# Tuning a nanobody against L-threonylcarbamoyladenylate synthase

Target, L-threonylcarbamoyladenylate synthase from Elusimicrobiota: MKKTLKISHIEKDAHKKVADVIKSGGVAIVPTETVYGFAADAFNTEAKNIIYKIKGRSYKKPLVVMTPDIESVKVLVEIPQKALKIAKKFWPGQLTLIFPTTELGKILSGGRDNLGVRIPNNVFMLKLLKEIASPVWTTSVNASGKKSAKNYKDVLEFDGVADVIVDGGKCEFSFESTVIDMVKFPYVIVRKGCLNTNEILKYI

Starting nanobody, numbered sequentially along the chain: QVQLQESGGGLVQAGGSLRLSCAVSGIAVSSLRMYWYRQAPGKQRELVAIITINGNLFYADSAKGRFTISRDNTKNTVYLQMDNLKPEDTAVYYCNAVRGSSRYWGQGTQVTVSS

Folding the sequences together gives this model.
């Protein structure tokens, strides 16, 4: 069993210490405004595979990429002009959008033609993502088919499994992100989460 | 100051092989994510291969099975071994290095594949 670093999100330079772990190929557990997530460097295949093993998740089920800004999103996916208004209005936020992959996005995802992306609205996460300066694979913290972790106590069962666990207390919304598939018309609401879909769709 | 210098390009017949080199100075190549790109005349620059700091390898579909990216830390150099070359592989090949938010480019080396 590995020695898990535990660190508070409010500790000075916590984002730098966590970024060093992720850049070194470690798997982190991090808070967001929705739920806690596993996080790994998108350029580290071994770390990605560890997330799948920890969750018991089928490799057929994709992960979401988090980035700190829209320009970083565009490196991985093609954002249609119509979707830019939605992205700019609701990101950072509780919204995951699925778009067709760019050349790099397809390569990093192991050949997928589309990819879910998000800019989270959490101060620690945004600092962390900027410090990593690389796309980050994410998925909710839970065993496959179990409820997502919403507070620090829920993630402690992964002590000795993750390389670092960040204490962010209870997630602000404690409910998953909204997911919209925007690959082709008609757009598909994949998951109704924190963010009201009627609010989103009035900006199309 | 970080500098990248490509070499090893040239003229080769279809079916032939070339080995491109990207010599890195000013920083250890082991601290960089390294890319090969190529650009044919009048076309957009396209990604060919990636080698990460941790040694993970990624290839574009056009390169899989024919090209191999590798790294030699003692020579501070990244390579692109190109086998079974086709005329459509004709392009200027660029190496590119990323460290954090910083990105560095070489000047490119011409590869021409004749039929």
């Amino acid at each position: 069993m590995k020695k898990t670093l535990k660190i508070s999100h409010i500790e000075k330079d916590a984002h730098k210490k966590v970024a060093d772990v992720i850049k070194s190929g470690g798997v982190a557990i991090v808070p967001t405004e929705t739920v806690y997530g596993f996080a790994a460097d998108a350029f580290n295949t071994e770390a990605k595979n560890i997330i799948y093993k920890i969750k018991g998740r089928s490799y057929k089920k994709p992960l979401v990429v988090m980035t700190p800004d829209i320009e970083s999103v565009k490196v991985l996916v093609e954002i249609p002009q119509k979707a830019l208004k939605i992205a700019k209005k609701f990101w950072p936020g509780q919204l995951t959008l699925i778009f067709p992959t760019t050349e790099l996005g397809k390569i990093l995802s192991g050949g997928r033609d589309n990819l879910g992306v998000r800019i989270p609205n959490n101060v620690f996460m945004l600092k962390l993502l900027k410090e990593i300066a690389s796309p980050v694979w994410t998925t909710s913290v839970n065993a496959s088919g179990k409820k997502s972790a919403k507070n620090y106590k829920d993630v402690l069962e992964f002590d000795g499994v993750a390389d670092v666990i960040v204490d962010g207390g209870k997630c602000e919304f404690s409910f998953e992100s909204t997911v919209i598939d925007m690959v082709k018309f008609p757009y598909v609401i994949v998951r109704k989460g924190c963010l009201n879909t009627n609010e989103i769709l009035k900006y199309i | 100051q970080v500098q990248l210098q490509e070499s090893g390009g040239g003229l080769v017949q279809a079916g032939g092989s070339l080995r491109l080199s990207c010599a890195v100075s000013g920083i250890a190549v082991s601290s960089l994510r390294m890319y090969w790109y190529r650009q044919a005349p009048g076309k957009q620059r396209e990604l060919v291969a990636i080698i990460t700091i941790n040694g993970n390898l990624f290839y574009a579909d056009s390169a899989k099975g024919r090209f191999t990216i590798s790294r030699d830390n003692t020579k501070n150099t990244v390579y692109l071994q190109m086998d079974n070359l086709k005329p459509e592989d004709t392009a200027v090949y660029y190496c590119n290095a990323v460290r954090g938010s910083s990105r560095y480019w070489g000047q490119g080396t011409q590869v021409t594949v004749s039929s």

All structures and binding outcomes here were predicted by computer, not measured.

## Trial 1: R33H and N56F

The binder's R33 (CDR1) rested on target F43, and its N56 (CDR2) on target N44. Judged against the starting sequence, the first working design, R33H with N56F conferred much weaker predicted binding. No reliable placement emerged, and either replacement could have been responsible.

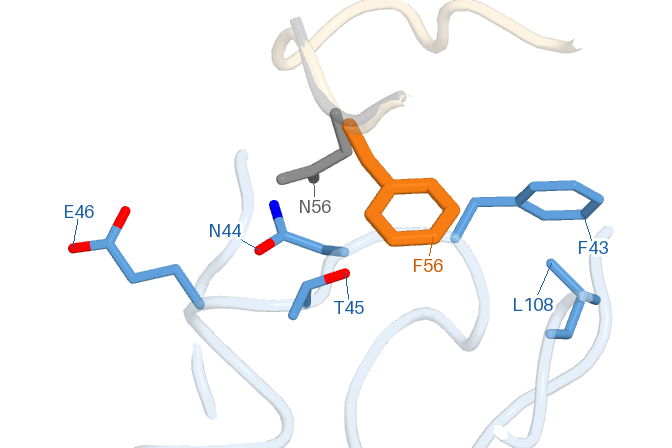
N56F overlaid on the earlier pose near target F43, N44 and T45, with the old side chain gray, the new one orange and target residues blue. Throughout, dashed lines are the polar contacts of just the one model drawn; the discussion ignores those that don't recur across predictions.

## Trial 2: T52M

T52 in CDR2 also leaned on target F43. With T52M, predicted affinity fell sharply. The binding mode became uncertain, perhaps because long, flexible methionine did not fit where compact threonine had.

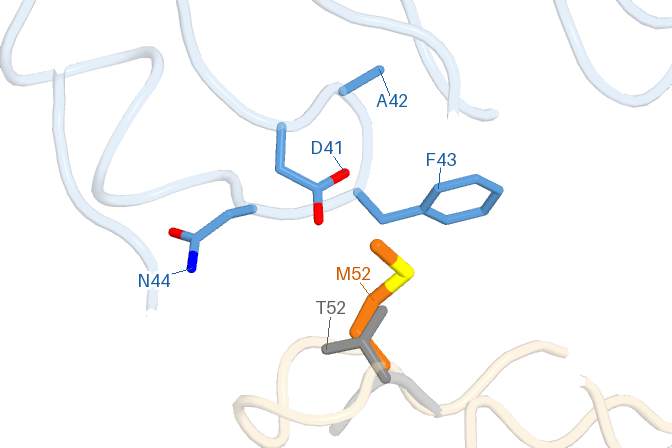
T52M overlaid on the earlier pose near target F43 and N44.

## Trial 3: Y59E

Y59 in CDR2 only grazed target I107. The Y59E variant was predicted to perform far worse than the working design. It had no convincing docked arrangement. So faint a contact hardly explained this, and the ring may instead have supported the nanobody itself.

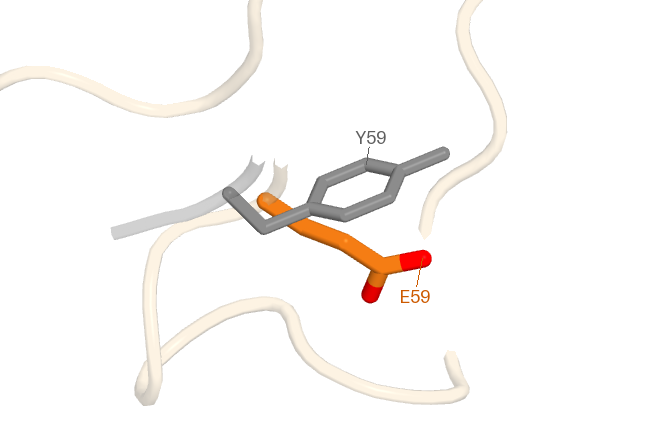
Y59E, with no target residue close enough to draw.

## Trial 4: Y59F

This replacement removed only the hydroxyl from the ring that brushed target I107. Y59F gave a predicted affinity that was essentially conserved, and the working design kept tyrosine. Phenylalanine made the same faint contact, suggesting that the hydroxyl was dispensable.

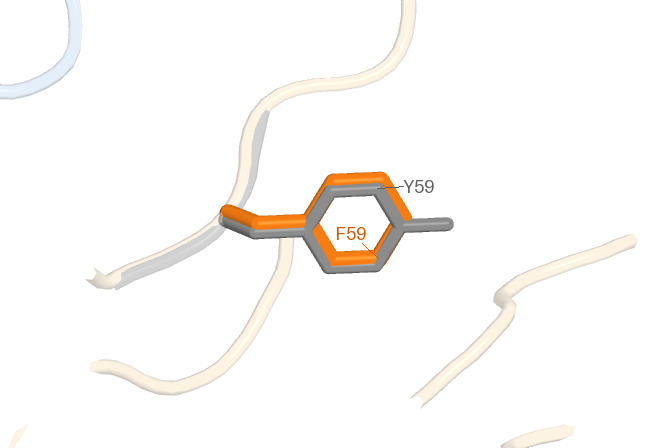
Y59F, with no target residue within drawing range.

## Trial 5: F58W and Y59I

F58 in CDR2 lay against the target's hydrophobic F43, I107 and L108, while Y59 skimmed I107. Judged against the working design, F58W with Y59I greatly diminished modelled binding. The complex could not be placed with confidence. Tryptophan may have been too large, or the ring at 59 may have been missed.

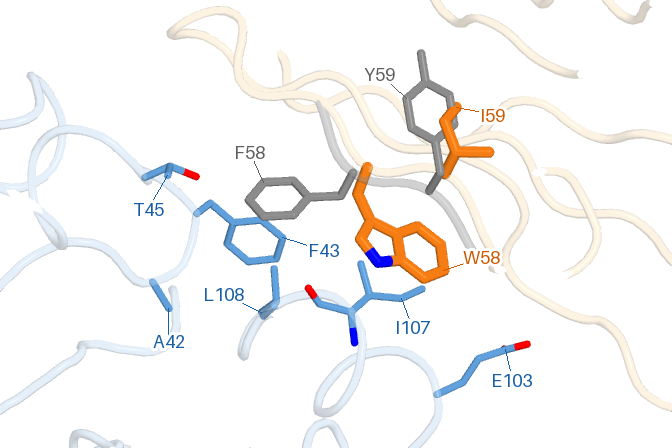
F58W and Y59I overlaid on the earlier pose near target F43, I107 and L108.

## Trial 6: R33E

R33E reversed the charge of a residue resting on target F43. Once the binder carried it, predicted affinity dropped steeply. No dependable pose remained. Arginine's flat, positive tip suits an aromatic ring, and shorter, negative glutamate probably could not stand in.

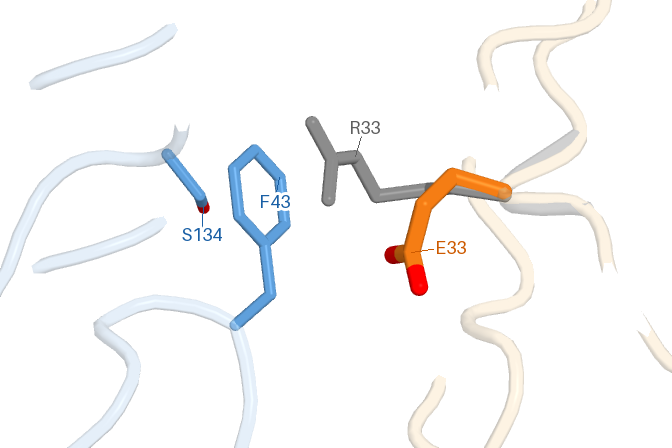
R33E overlaid on the earlier pose near target F43 and S134.

## Trial 7: Y59T

Y59T put a small polar residue in place of the ring at the edge of target I107. The variant performed far worse than the working design in the prediction. Its position on the target was unresolved. Only tyrosine and phenylalanine had been tolerated here, again suggesting a structural role for the ring.

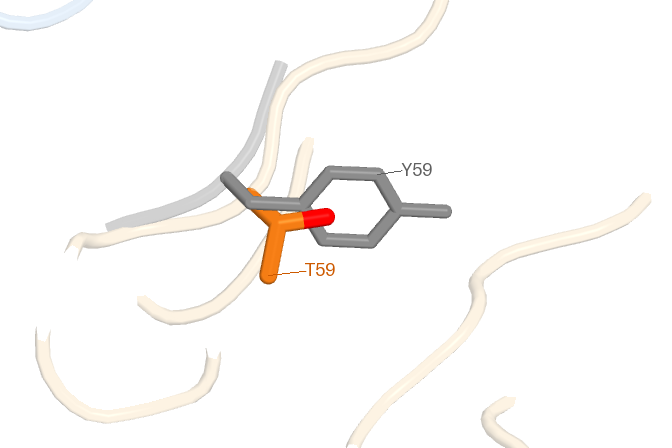
Y59T overlaid on the earlier pose, with no target residue near enough to show.

## Trial 8: N56S

N56S shortened the side chain lying against target N44. It gave an improved predicted affinity and entered the working design.

S56 hydrogen-bonded to the backbone of target T45. Elsewhere, binder T52 gained a hydrogen bond to the F43 backbone, A60 settled against I107, and framework D61 formed a salt bridge with K106, while I50 eased off F43. The smaller residue probably let the nanobody reseat itself.

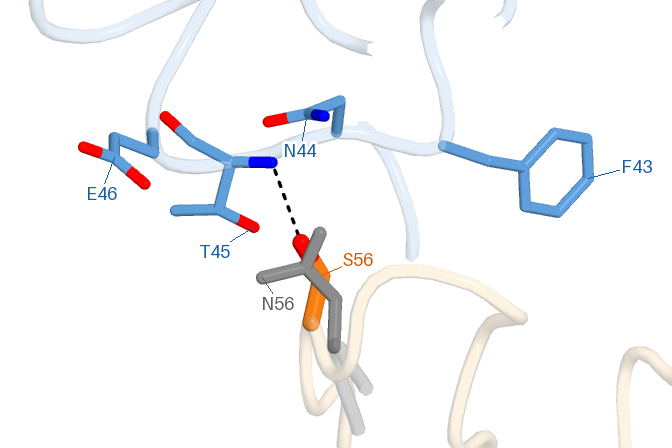
N56S near target F43, N44 and T45.

## Trial 9: S56F and F58H

S56 bonded to the target's T45 backbone, and F58 covered F43, I107 and L108. Relative to the working design, S56F with F58H conferred far poorer predicted binding. No trustworthy complex emerged. Phenylalanine's side chain cannot hydrogen-bond and histidine is rather polar for that patch, so either could have contributed.

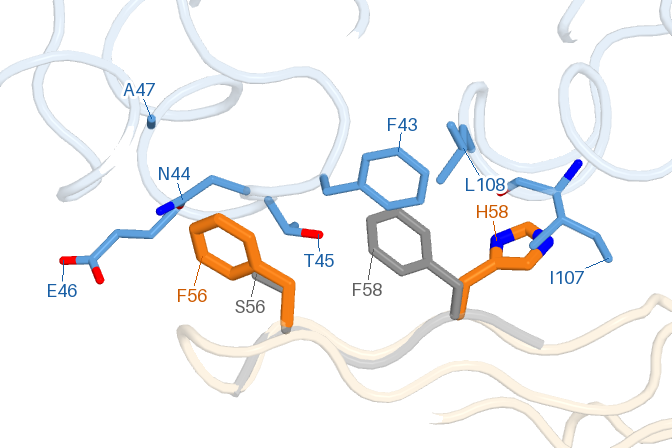
S56F and F58H overlaid on the earlier pose near target F43, T45, I107 and L108.

## Trial 10: I50Y and F58M

I50 in CDR2 lightly touched target F43, L104, I107 and L108, beside the patch F58 covered. With I50Y and F58M, expected affinity fell a long way. The docking was unreliable. Tyrosine may have crowded the interface, but its effect could not be separated from methionine's.

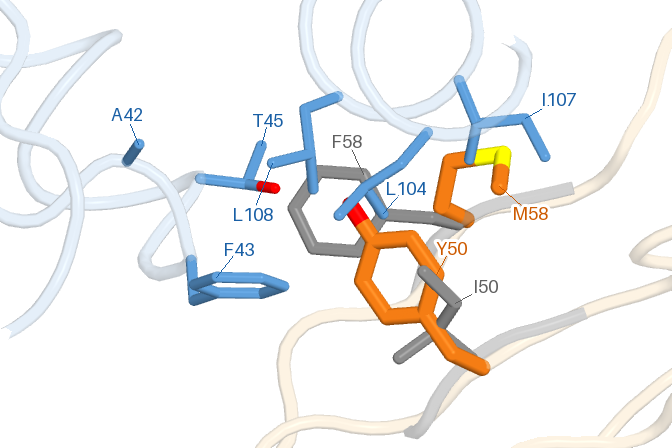
I50Y and F58M overlaid on the earlier pose near target F43, L104, I107 and L108.

## Trial 11: N54Y

N54 in CDR2 hydrogen-bonded to target N44. The N54Y variant was predicted to outperform the working design and took its place.

Y54 nestled against target K23, G25, D41, F43 and N44, and hydrogen-bonded to D41 and the K23 backbone. A broad ring with a polar tip apparently suited this mixed surface, outweighing the loss of binder A60's packing against I107.

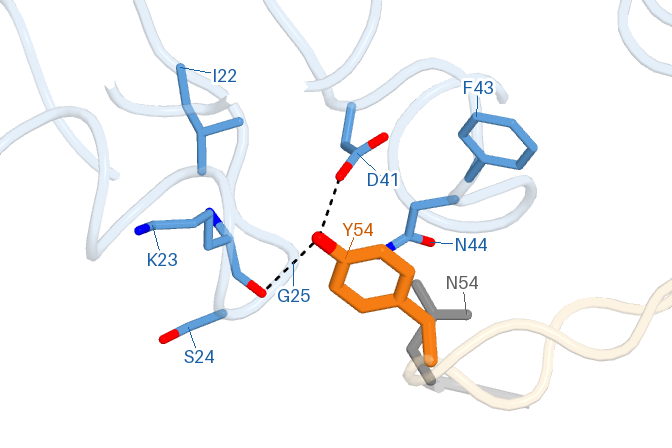
N54Y among target K23, G25, D41, F43 and N44.

## Trial 12: Y54N and S56F

Y54 spanned the target site around K23 and D41, and S56 held the T45 backbone. Together, Y54N and S56F left predicted affinity severely compromised. The pose became doubtful. Since the trial 8 design had docked with N54 and differed only at 56, the evidence pointed to phenylalanine there, probably through its bulk.

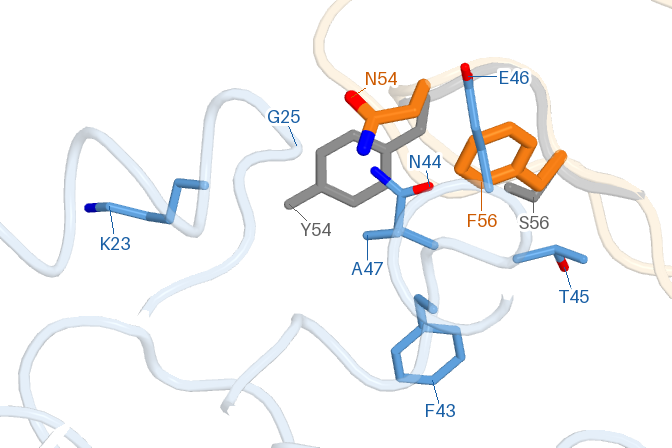
Y54N and S56F overlaid on the earlier pose near target K23, F43, N44 and T45.

## Trial 13: R33E and S56F

R33 lay on target F43, and S56 bonded to the T45 backbone. Against the working design, R33E with S56F conferred greatly reduced modelled binding. No credible placement was found. Both replacements had been implicated earlier, and keeping Y54 did not offset them.

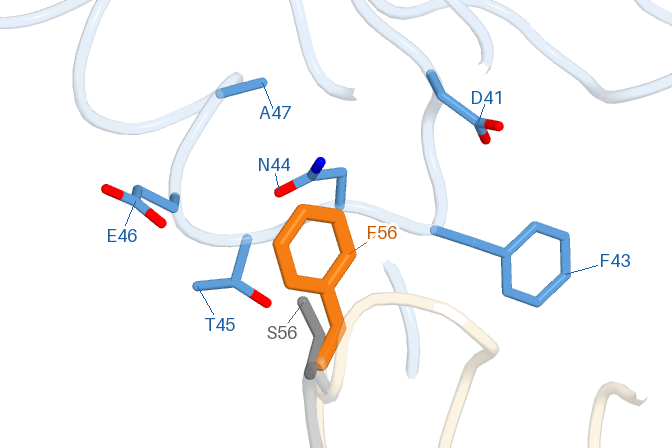
S56F overlaid on the earlier pose near target F43, N44 and T45.

## Trial 14: I50L

I50 now just brushed target L104 and I107. With I50L, predicted affinity fell, and isoleucine stayed. L50 packed against target F43, so the contacts did not explain the decline. Isoleucine's branching near the backbone may have suited the binder's strand better.

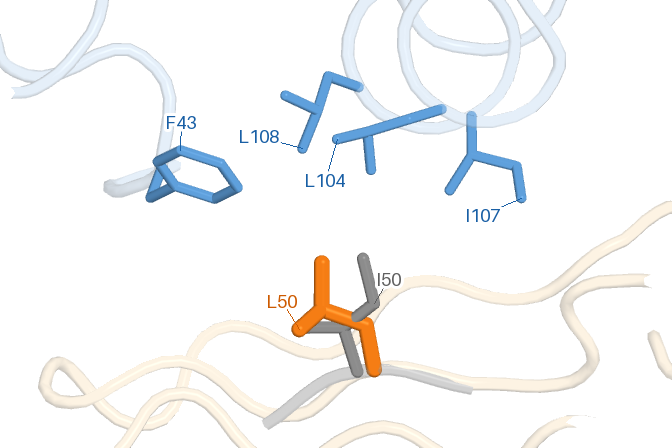
I50L near target F43, L104, I107 and L108.

## Trial 15: T52N and I53V

T52 rested on target F43 and hydrogen-bonded to its backbone, while its CDR2 neighbor I53 grazed K23. The T52N, I53V variant was predicted to perform far below the working design. Its binding mode was unclear. Trial 2 made losing threonine the likelier cause, though I53V was never tested alone.

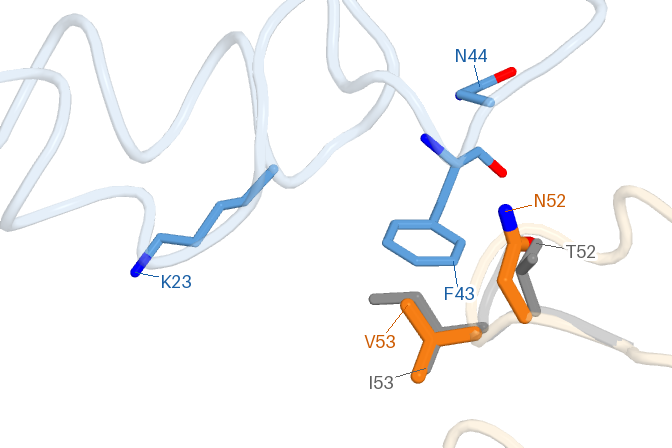
T52N and I53V overlaid on the earlier pose near target K23, F43 and N44.

## Trial 16: S56D and F58L

S56 bonded to the target's T45 backbone, and F58 lay across F43, I107 and L108. Introduced together, S56D and F58L improved predicted affinity, and both were kept.

D56 retained the backbone bond, added a hydrogen bond to T45's side chain and packed against that residue. L58 packed only against I107, and binder T52 lost its bond to the F43 backbone. A firmer hold on T45 may have outweighed those losses, but neither replacement was tested separately.

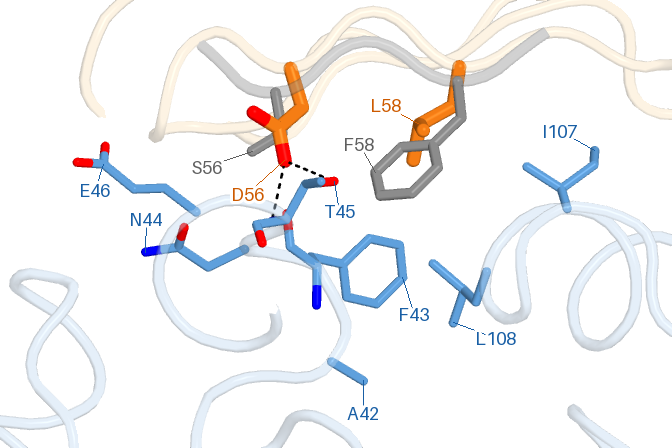
S56D and F58L near target F43, T45, I107 and L108.

## What this target wants from a binder

The best design carried N54Y, N56D and F58L. Its predicted binding was far better than the start's, with moderate confidence in the interface.

Final sequence: QVQLQESGGGLVQAGGSLRLSCAVSGIAVSSLRMYWYRQAPGKQRELVAIITIYGDLLYADSAKGRFTISRDNTKNTVYLQMDNLKPEDTAVYYCNAVRGSSRYWGQGTQVTVSS

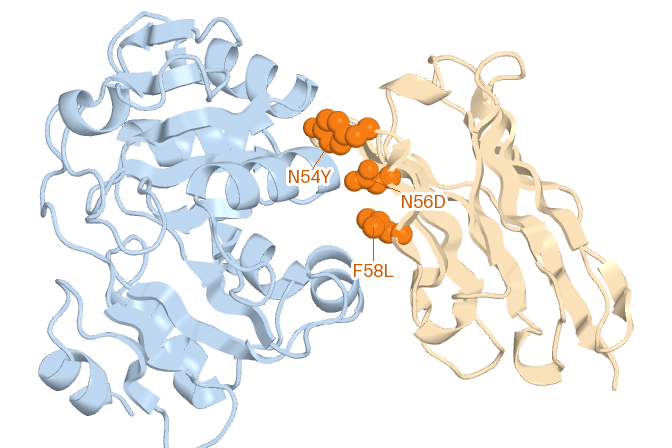
The final complex, with the target pale blue, the binder pale orange and side chains differing from the start as orange spheres.

The predictions favored surrounding target F43 with binder R33, T52 and Y54. Tyrosine at 54 offered both a ring for packing and hydrogen bonds, finally reaching target D41 and the I22 and K23 backbone. Position 56 did best with a small hydrogen-bonding residue facing target T45: serine, or aspartate alongside L58.

Target I107 was met by hydrophobic side chains, leucine or phenylalanine at binder 58 and framework L47, which also touched L104 and bonded through its backbone to E103. Binder D61 paired with target K106. Binder E46 remained near the like-charged target E103, a possible liability that went untested.

The predictions also favored keeping I50 and an aromatic ring at 59, despite their slight contacts. They argued against glutamate at 33, leucine at 50, methionine at 52, phenylalanine at 56, and glutamate or threonine at 59.